The target was ferredoxin from Pseudomonadota.

Target sequence: MTTLTPESAQTTMTTMTVMPSGKSYEVATGTTLLKALQSVGEPIKSKCGGEAKCEACHVFVTSGRKTLSKIRPAENEKLDGMVGISSNSRLACQAVLGTEPITVELIA

Starting minibinder sequence: SRYRLMREFADLFIRAARRFGEVKMEKYVRHLFRRGNVEMLIDMMNNFIRRLLRRHPEYRREIEEYRRRFDRIAEELLQ

Backbone model:
Amino acid sequence: MTTLTPESAQTTMTTMTVMPSGKSYEVATGTTLLKALQSVGEPIKSKCGGEAKCEACHVFVTSGRKTLSKIRPAENEKLDGMVGISSNSRLACQAVLGTEPITVELIA
Amino acid sequence: SRYRLMREFADLFIRAARRFGEVKMEKYVRHLFRRGNVEMLIDMMNNFIRRLLRRHPEYRREIEEYRRRFDRIAEELLQ
């Protein structure tokens, strides 16, 4: 059987749970966490267009962090200069969704 | 109680943030306290202490006193 259906051939989905809203969404793997959050209408900001130059898209990934793309040097340097970071901190514009479910805590 | 220990930790954290002029830290502390996330609050404190030691080496003794107080409360929280 060929994978002729566009959805089965093009996209693997994963579950993104967003806190504090408590809502869960099916989102495409391979997109940034920022794009996924924006696509489902969650209140996430970005001031630098996703270049890891601002802290506006800072989130905590409280479950499933390992499925996300690795933290690259530019993101790491930005995080190291910020206050309010933890080992769960990511810049949503730099984190690419993998196949395992995640939970994301938005920072007001 | 666990709630009382969490509050003591958060209050101490906010006091330290104010002492060293890190006012942006207060919103993160309040957020994690409100969410009840003990592990992340302690992890954030550890990062904060390292930041203070890097930025204010002249206050090392005072910062270490804060770290000891934090560690005592954290030990009780994790039991």

All structures and binding effects described here were computed rather than measured, and experiments might show otherwise.

In round 1, the binder carrying Y28F showed essentially no change in predicted affinity from the starting parent sequence. Either ring, in the binder's second helix, lay against target V83, G84 and I107, suggesting that the hydroxyl added little. The substitution was not kept.

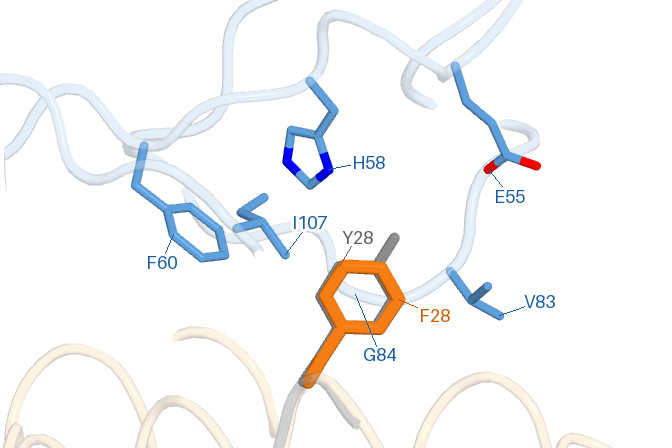
Binder Y28F (old side chain gray, new orange) is shown with target residues (blue) including V83, G84 and I107. The close-ups each come from a single predicted structure, whose polar contacts are dashed; the discussion ignores those that don't recur across predictions.

Round 2 examined E22V, which left modelled binding about the same and was set aside. In this binder loop, valine rested against target V83, which glutamate had only grazed. Binder L32 also reached target F60, while binder R51 traded its V83 contact for hydrogen bonds to the target backbone at D80 and M82, without evident net benefit.

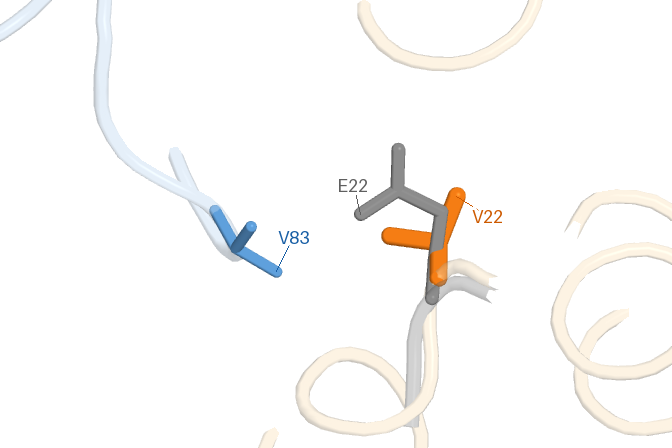
Binder E22V is shown with target V83.

Where R19D+V38A was made in round 3, predicted affinity was preserved. Neither position, in binder helices 1 and 3 respectively, engaged the target steadily before or after, consistent with the neutral result. The parent sequence stood.

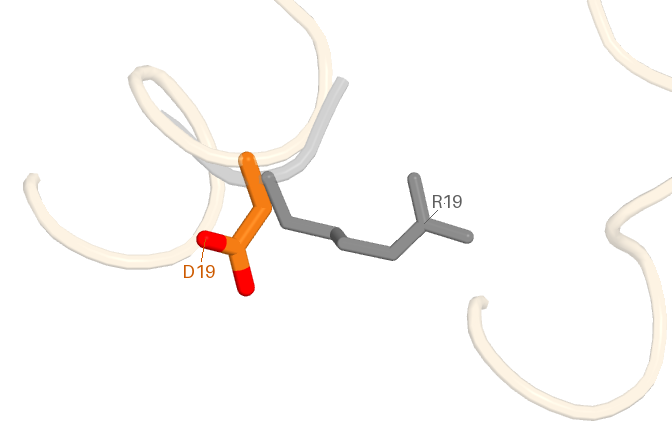
Binder R19D is shown, with no target residue near enough to draw.

In round 4, the Y28M+N47S variant's predicted grip was far looser than before, and it was discarded. No reliable bound arrangement emerged. The pair removed the aromatic ring and a helix 3 amide that had hydrogen-bonded to the backbone of target I85; either loss could have mattered.

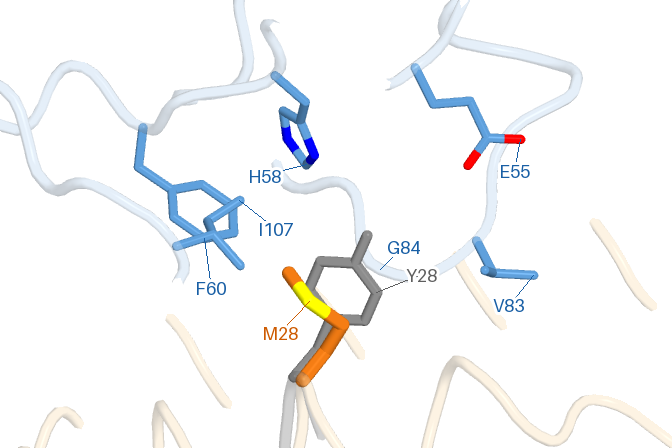
Binder Y28M is shown with target V83, G84 and I107.

Compared with the parent sequence, the R35Y binder of round 5 showed similar computed affinity and was not adopted. Tyrosine in helix 2 maintained contact with target P20 but gave up arginine's packing and salt bridge with target E105, suggesting that this charge pair was dispensable.

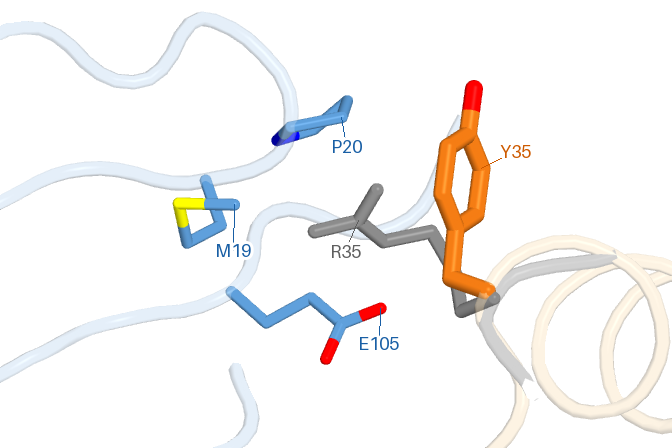
Binder R35Y is shown with target M19, P20 and E105.

Round 6 tested Y28Q+H31W, which greatly diminished predicted binding and was rejected. The variant could not be placed with confidence. Binder H31, in helix 2, had hydrogen-bonded to target E105; bulky tryptophan may have disrupted that bond, while polar glutamine may have poorly replaced the Y28 ring.

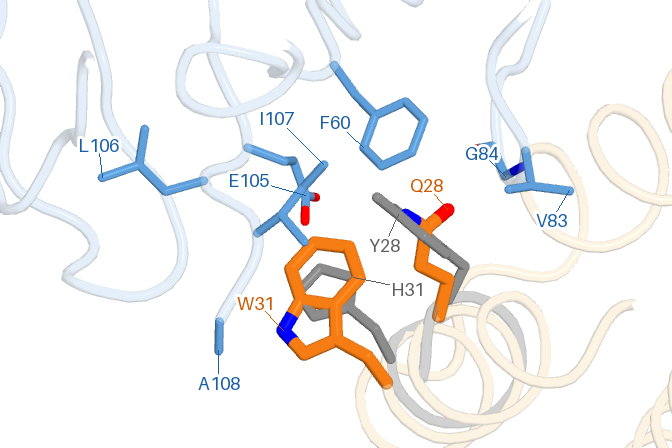
Binder Y28Q+H31W is shown with target V83, G84, E105 and I107.

With E22K+K24Q+Y28S+H31D in round 7, modelled affinity fell steeply, and the parent sequence was retained. The binding geometry was uncertain. Besides removing the ring, the substitutions neutralized binder K24, the salt-bridge partner of target E55, and put an acid where histidine had met target E105, possibly causing repulsion.

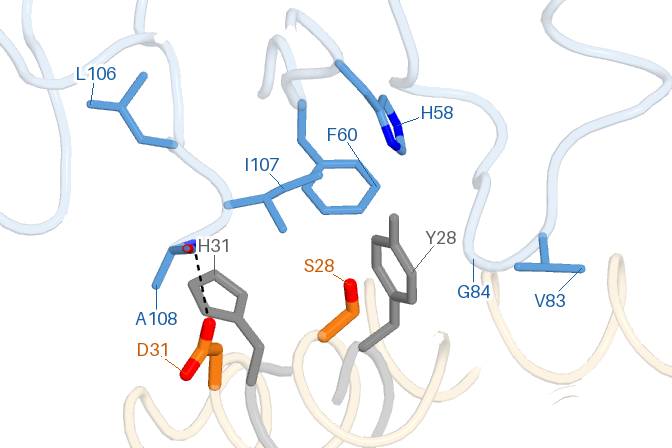
Binder Y28S+H31D is shown with target V83, G84, L106 and I107.

The Y28D+R51M variant of round 8 was predicted to hold the target far more loosely and was dropped. Both original residues had leaned on target V83, with binder R51 approaching from helix 3. No dependable complex was obtained, but burying aspartate against a nonpolar patch would plausibly be costly.

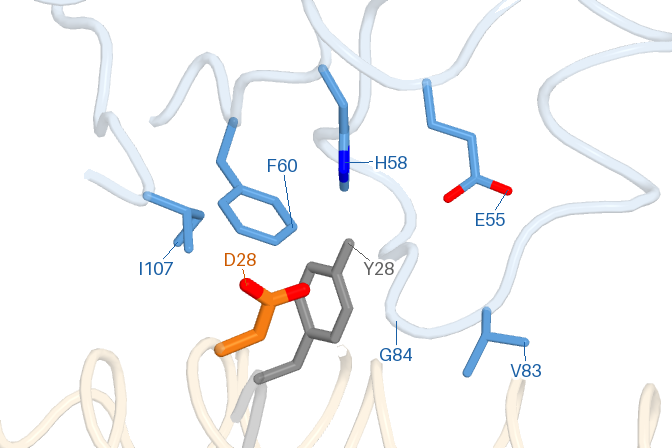
Binder Y28D is shown with target E55, V83, G84 and I107.

Relative to the parent sequence, the binder carrying E22K+M25I+Y28Q+R51A in round 9 lost predicted affinity and was not kept. Binder I25 preserved methionine's contacts with target V83 and G84, and binder K27 reached target A108. However, binder Q28 retained only target G84 and I107, while binder K22 and A51 made no lasting contact. Reduced coverage of target V83 was therefore a possible cause.

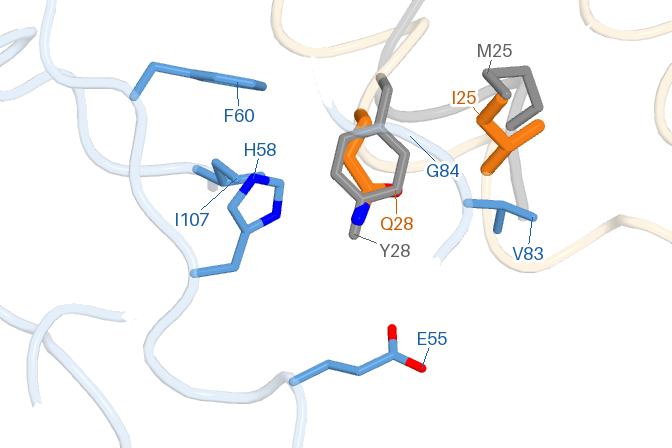
Binder Y28Q+M25I is shown with target V83, G84 and I107.

Round 10 examined Y28S+D43E; computed binding was severely diminished, and the pair was rejected. Binder D43, in helix 3, had touched target S86 and hydrogen-bonded to the side chain and backbone of S87. A longer acid might have strained those bonds and serine left a gap, although no trustworthy placement was available to check this.

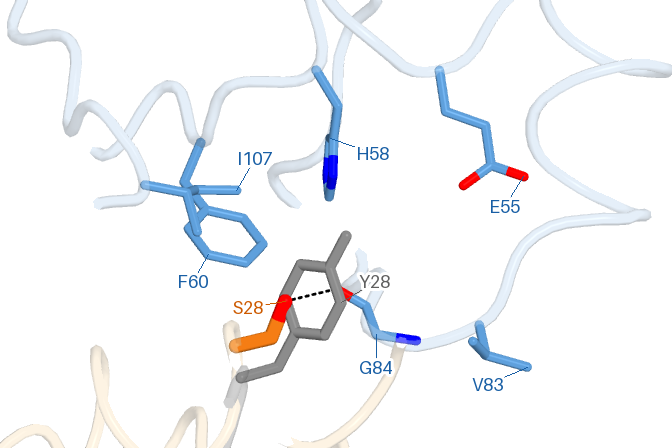
Binder Y28S is shown with target V83, G84 and I107.

Where R35M+N37D was made in round 11, predicted affinity climbed, and the variant became the parent sequence. Methionine stayed against target E105, without arginine's salt bridge or contact with target P20. Binder loop position 37 had no steady contact in either form. Elsewhere, binder H31 gained a hydrogen bond to the backbone of target L106, and binder L32 met target F60. Helix 2 may thus have seated better, although neither substitution could be credited alone.

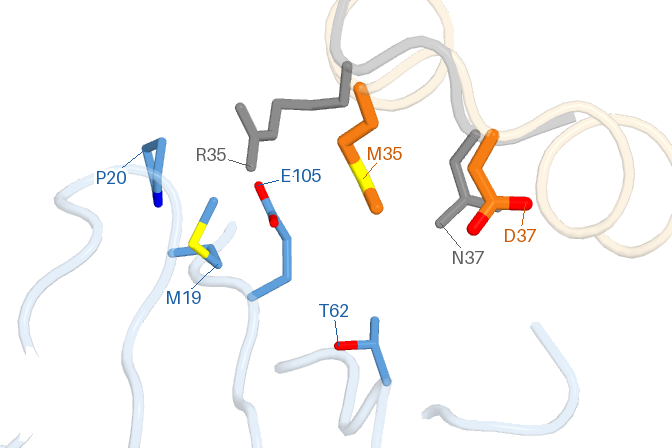
Binder R35M+N37D is shown with target M19, P20, T62 and E105.

In round 12, the N47H variant's modelled grip was tighter than before, and it was carried forward. Histidine gave up the hydrogen bond to the backbone of target I85 but lay against both I85 and S86. Broader contact between its ring and this target loop may have outweighed the lost bond.

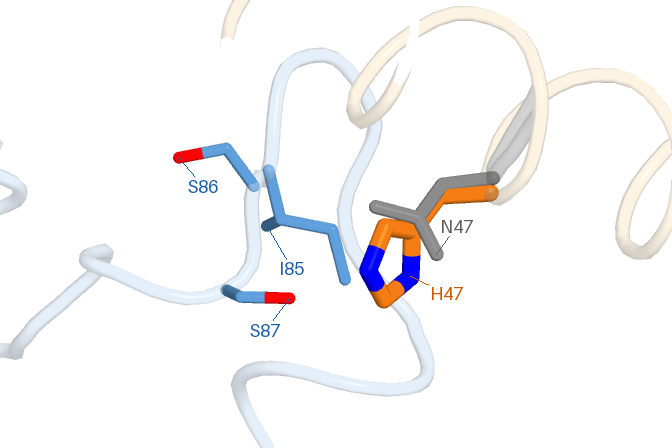
Binder N47H is shown with target I85, S86 and S87.

Against this new parent sequence, the Y28I+M35L binder of round 13 showed a large loss of predicted affinity and was discarded. Binder Y28 had covered target H58, V83, G84 and I107, whereas isoleucine reached only F60 and G84. Leucine preserved the contact with target E105, making loss of the ring the likelier, though unproven, cause.

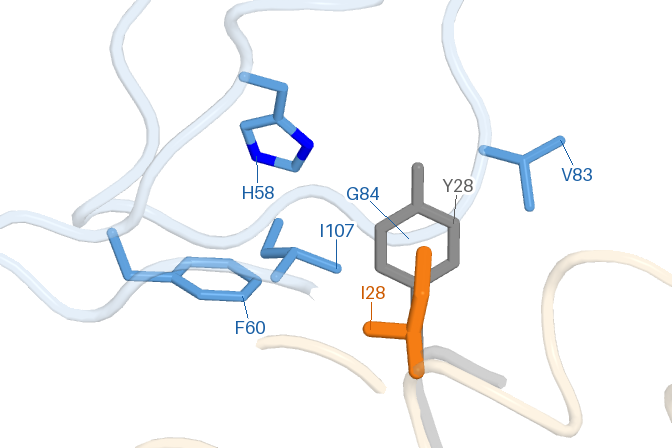
Binder Y28I is shown with target H58, F60, V83, G84 and I107.

Round 14 tested K24R+M25Q+M44Y+R54K, which sharply diminished expected binding and was not adopted. Binder R24 kept the salt bridge to target E55, but binder Q25 lost target G84. In helix 3, binder Y44 exchanged target F60 for I85, binder K54 lacked arginine's hydrogen bond to the target D80 backbone, and binder R51 left target V83. Replacing both flexible, nonpolar methionines may have spoiled the fit.

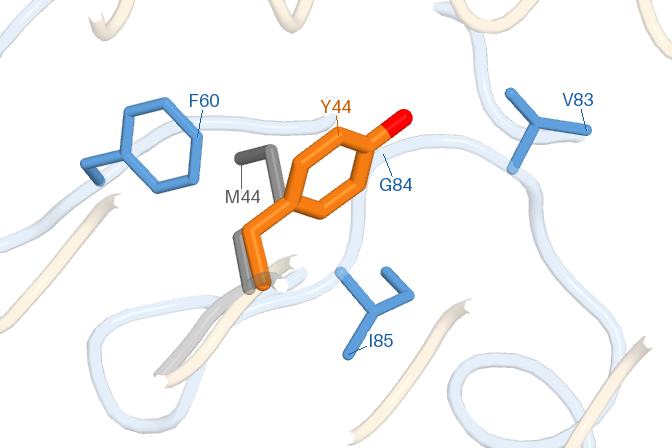
Binder M44Y is shown with target F60, V83, G84 and I85.

With K24E in round 15, computed affinity was preserved, and the parent sequence stood. The charge reversal in helix 2 removed the salt bridge to target E55 and left only glancing contact with target V83, suggesting that lysine contributed little overall.

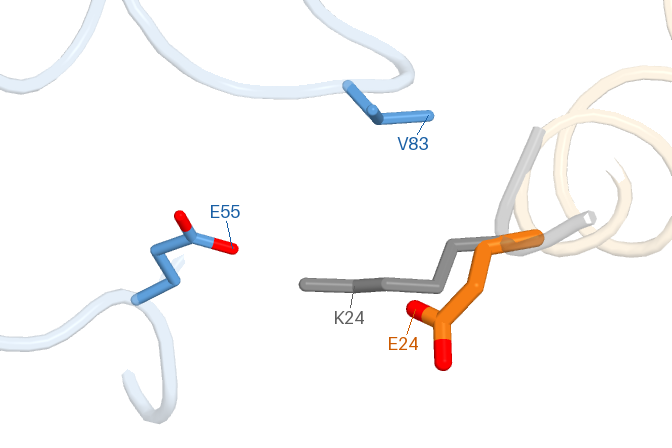
Binder K24E is shown with target E55 and V83.

The K24E+R54L variant of round 16 had a looser predicted grip and was rejected. Binder E24 now sat near the like charge of target E55, and leucine lost arginine's hydrogen bond to the target D80 backbone. Because K24E alone had been tolerated, the decline pointed to R54L or to the combination.

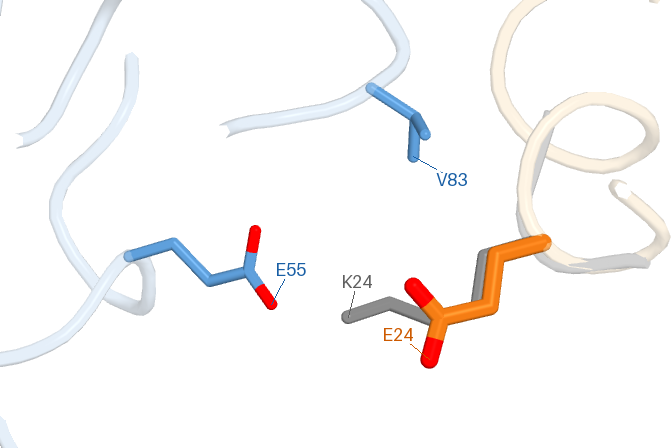
Binder K24E is shown alongside target E55 and V83.

Compared with the parent sequence, the binder carrying Y28F+M40T+N46K+F48A in round 17 gained predicted affinity and replaced it. In helix 3, binder T40 kept methionine's contact with target F60 and added a hydrogen bond to target N88; binder positions 46 and 48 had no steady target contact before or after. Binder F28 covered target V83, G84 and I107 but no longer H58, and binder M35 reached target M19 and P20. Conversely, binder M25, D43 and M44 lost packing against target G84, S86 and F60, respectively, and binder D37 approached the like-charged target E105. The new hydrogen bond plausibly helped, but its effect was not isolated.

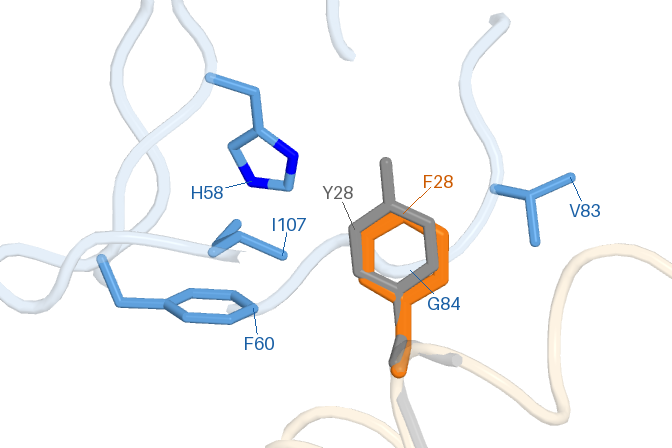
Binder Y28F is shown with target H58, F60, V83, G84 and I107.

Round 18 examined H47V, which left predicted binding essentially unaffected and was not kept. Binder H47 had by then added hydrogen bonds to target S87 to its contacts with I85 and S86; valine touched only S86. Binder R51 may have compensated by settling against target D80 and hydrogen-bonding to the target backbone at L79 and D80.

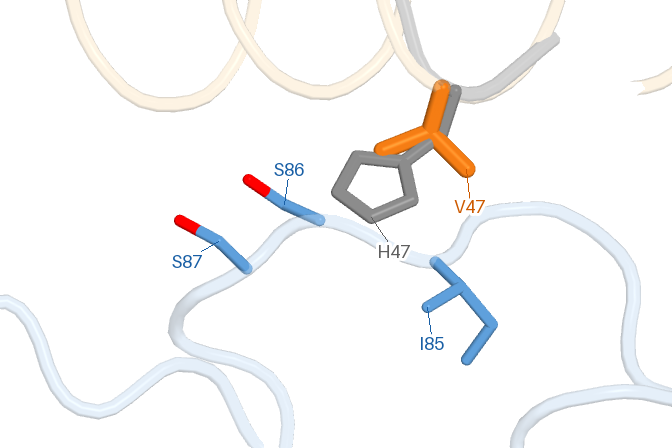
Binder H47V is shown with target I85, S86 and S87.

The best design, from round 17, carried Y28F+R35M+N37D+M40T+N46K+N47H+F48A and was predicted to bind far better than the start, with a confidently modelled interface.

Final sequence: SRYRLMREFADLFIRAARRFGEVKMEKFVRHLFRMGDVETLIDMMKHAIRRLLRRHPEYRREIEEYRRRFDRIAEELLQ

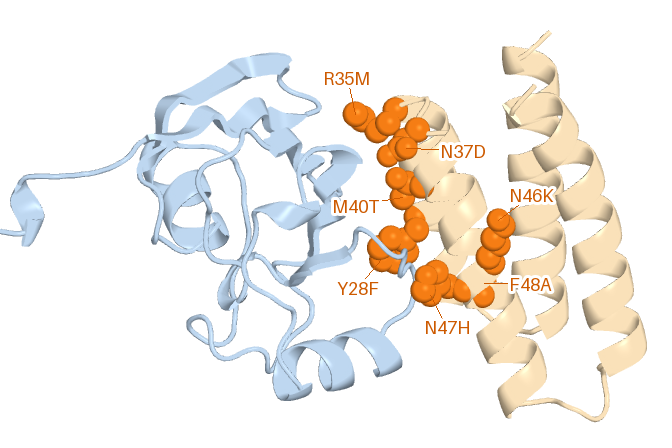
The final complex is shown with the target pale blue, the binder pale orange and side chains differing from the start as orange spheres.

Overall, the predictions favored tyrosine or phenylalanine at binder position 28, over target V83, G84 and I107, supported by binder M25 and M44. Near target E105 and L106, they favored binder H31 together with M35 and D37. Along the target's I85–N88 loop, they favored the hydrogen-bonding binder residues T40, D43 and H47, although valine was tolerated at 47. The salt bridges from binder positions 24 and 35 appeared individually dispensable. The predictions argued against combining K24E with R54L, against the set that replaced both M25 and M44, and above all against nonaromatic residues at binder position 28: every such variant fared worse, although each also carried other substitutions.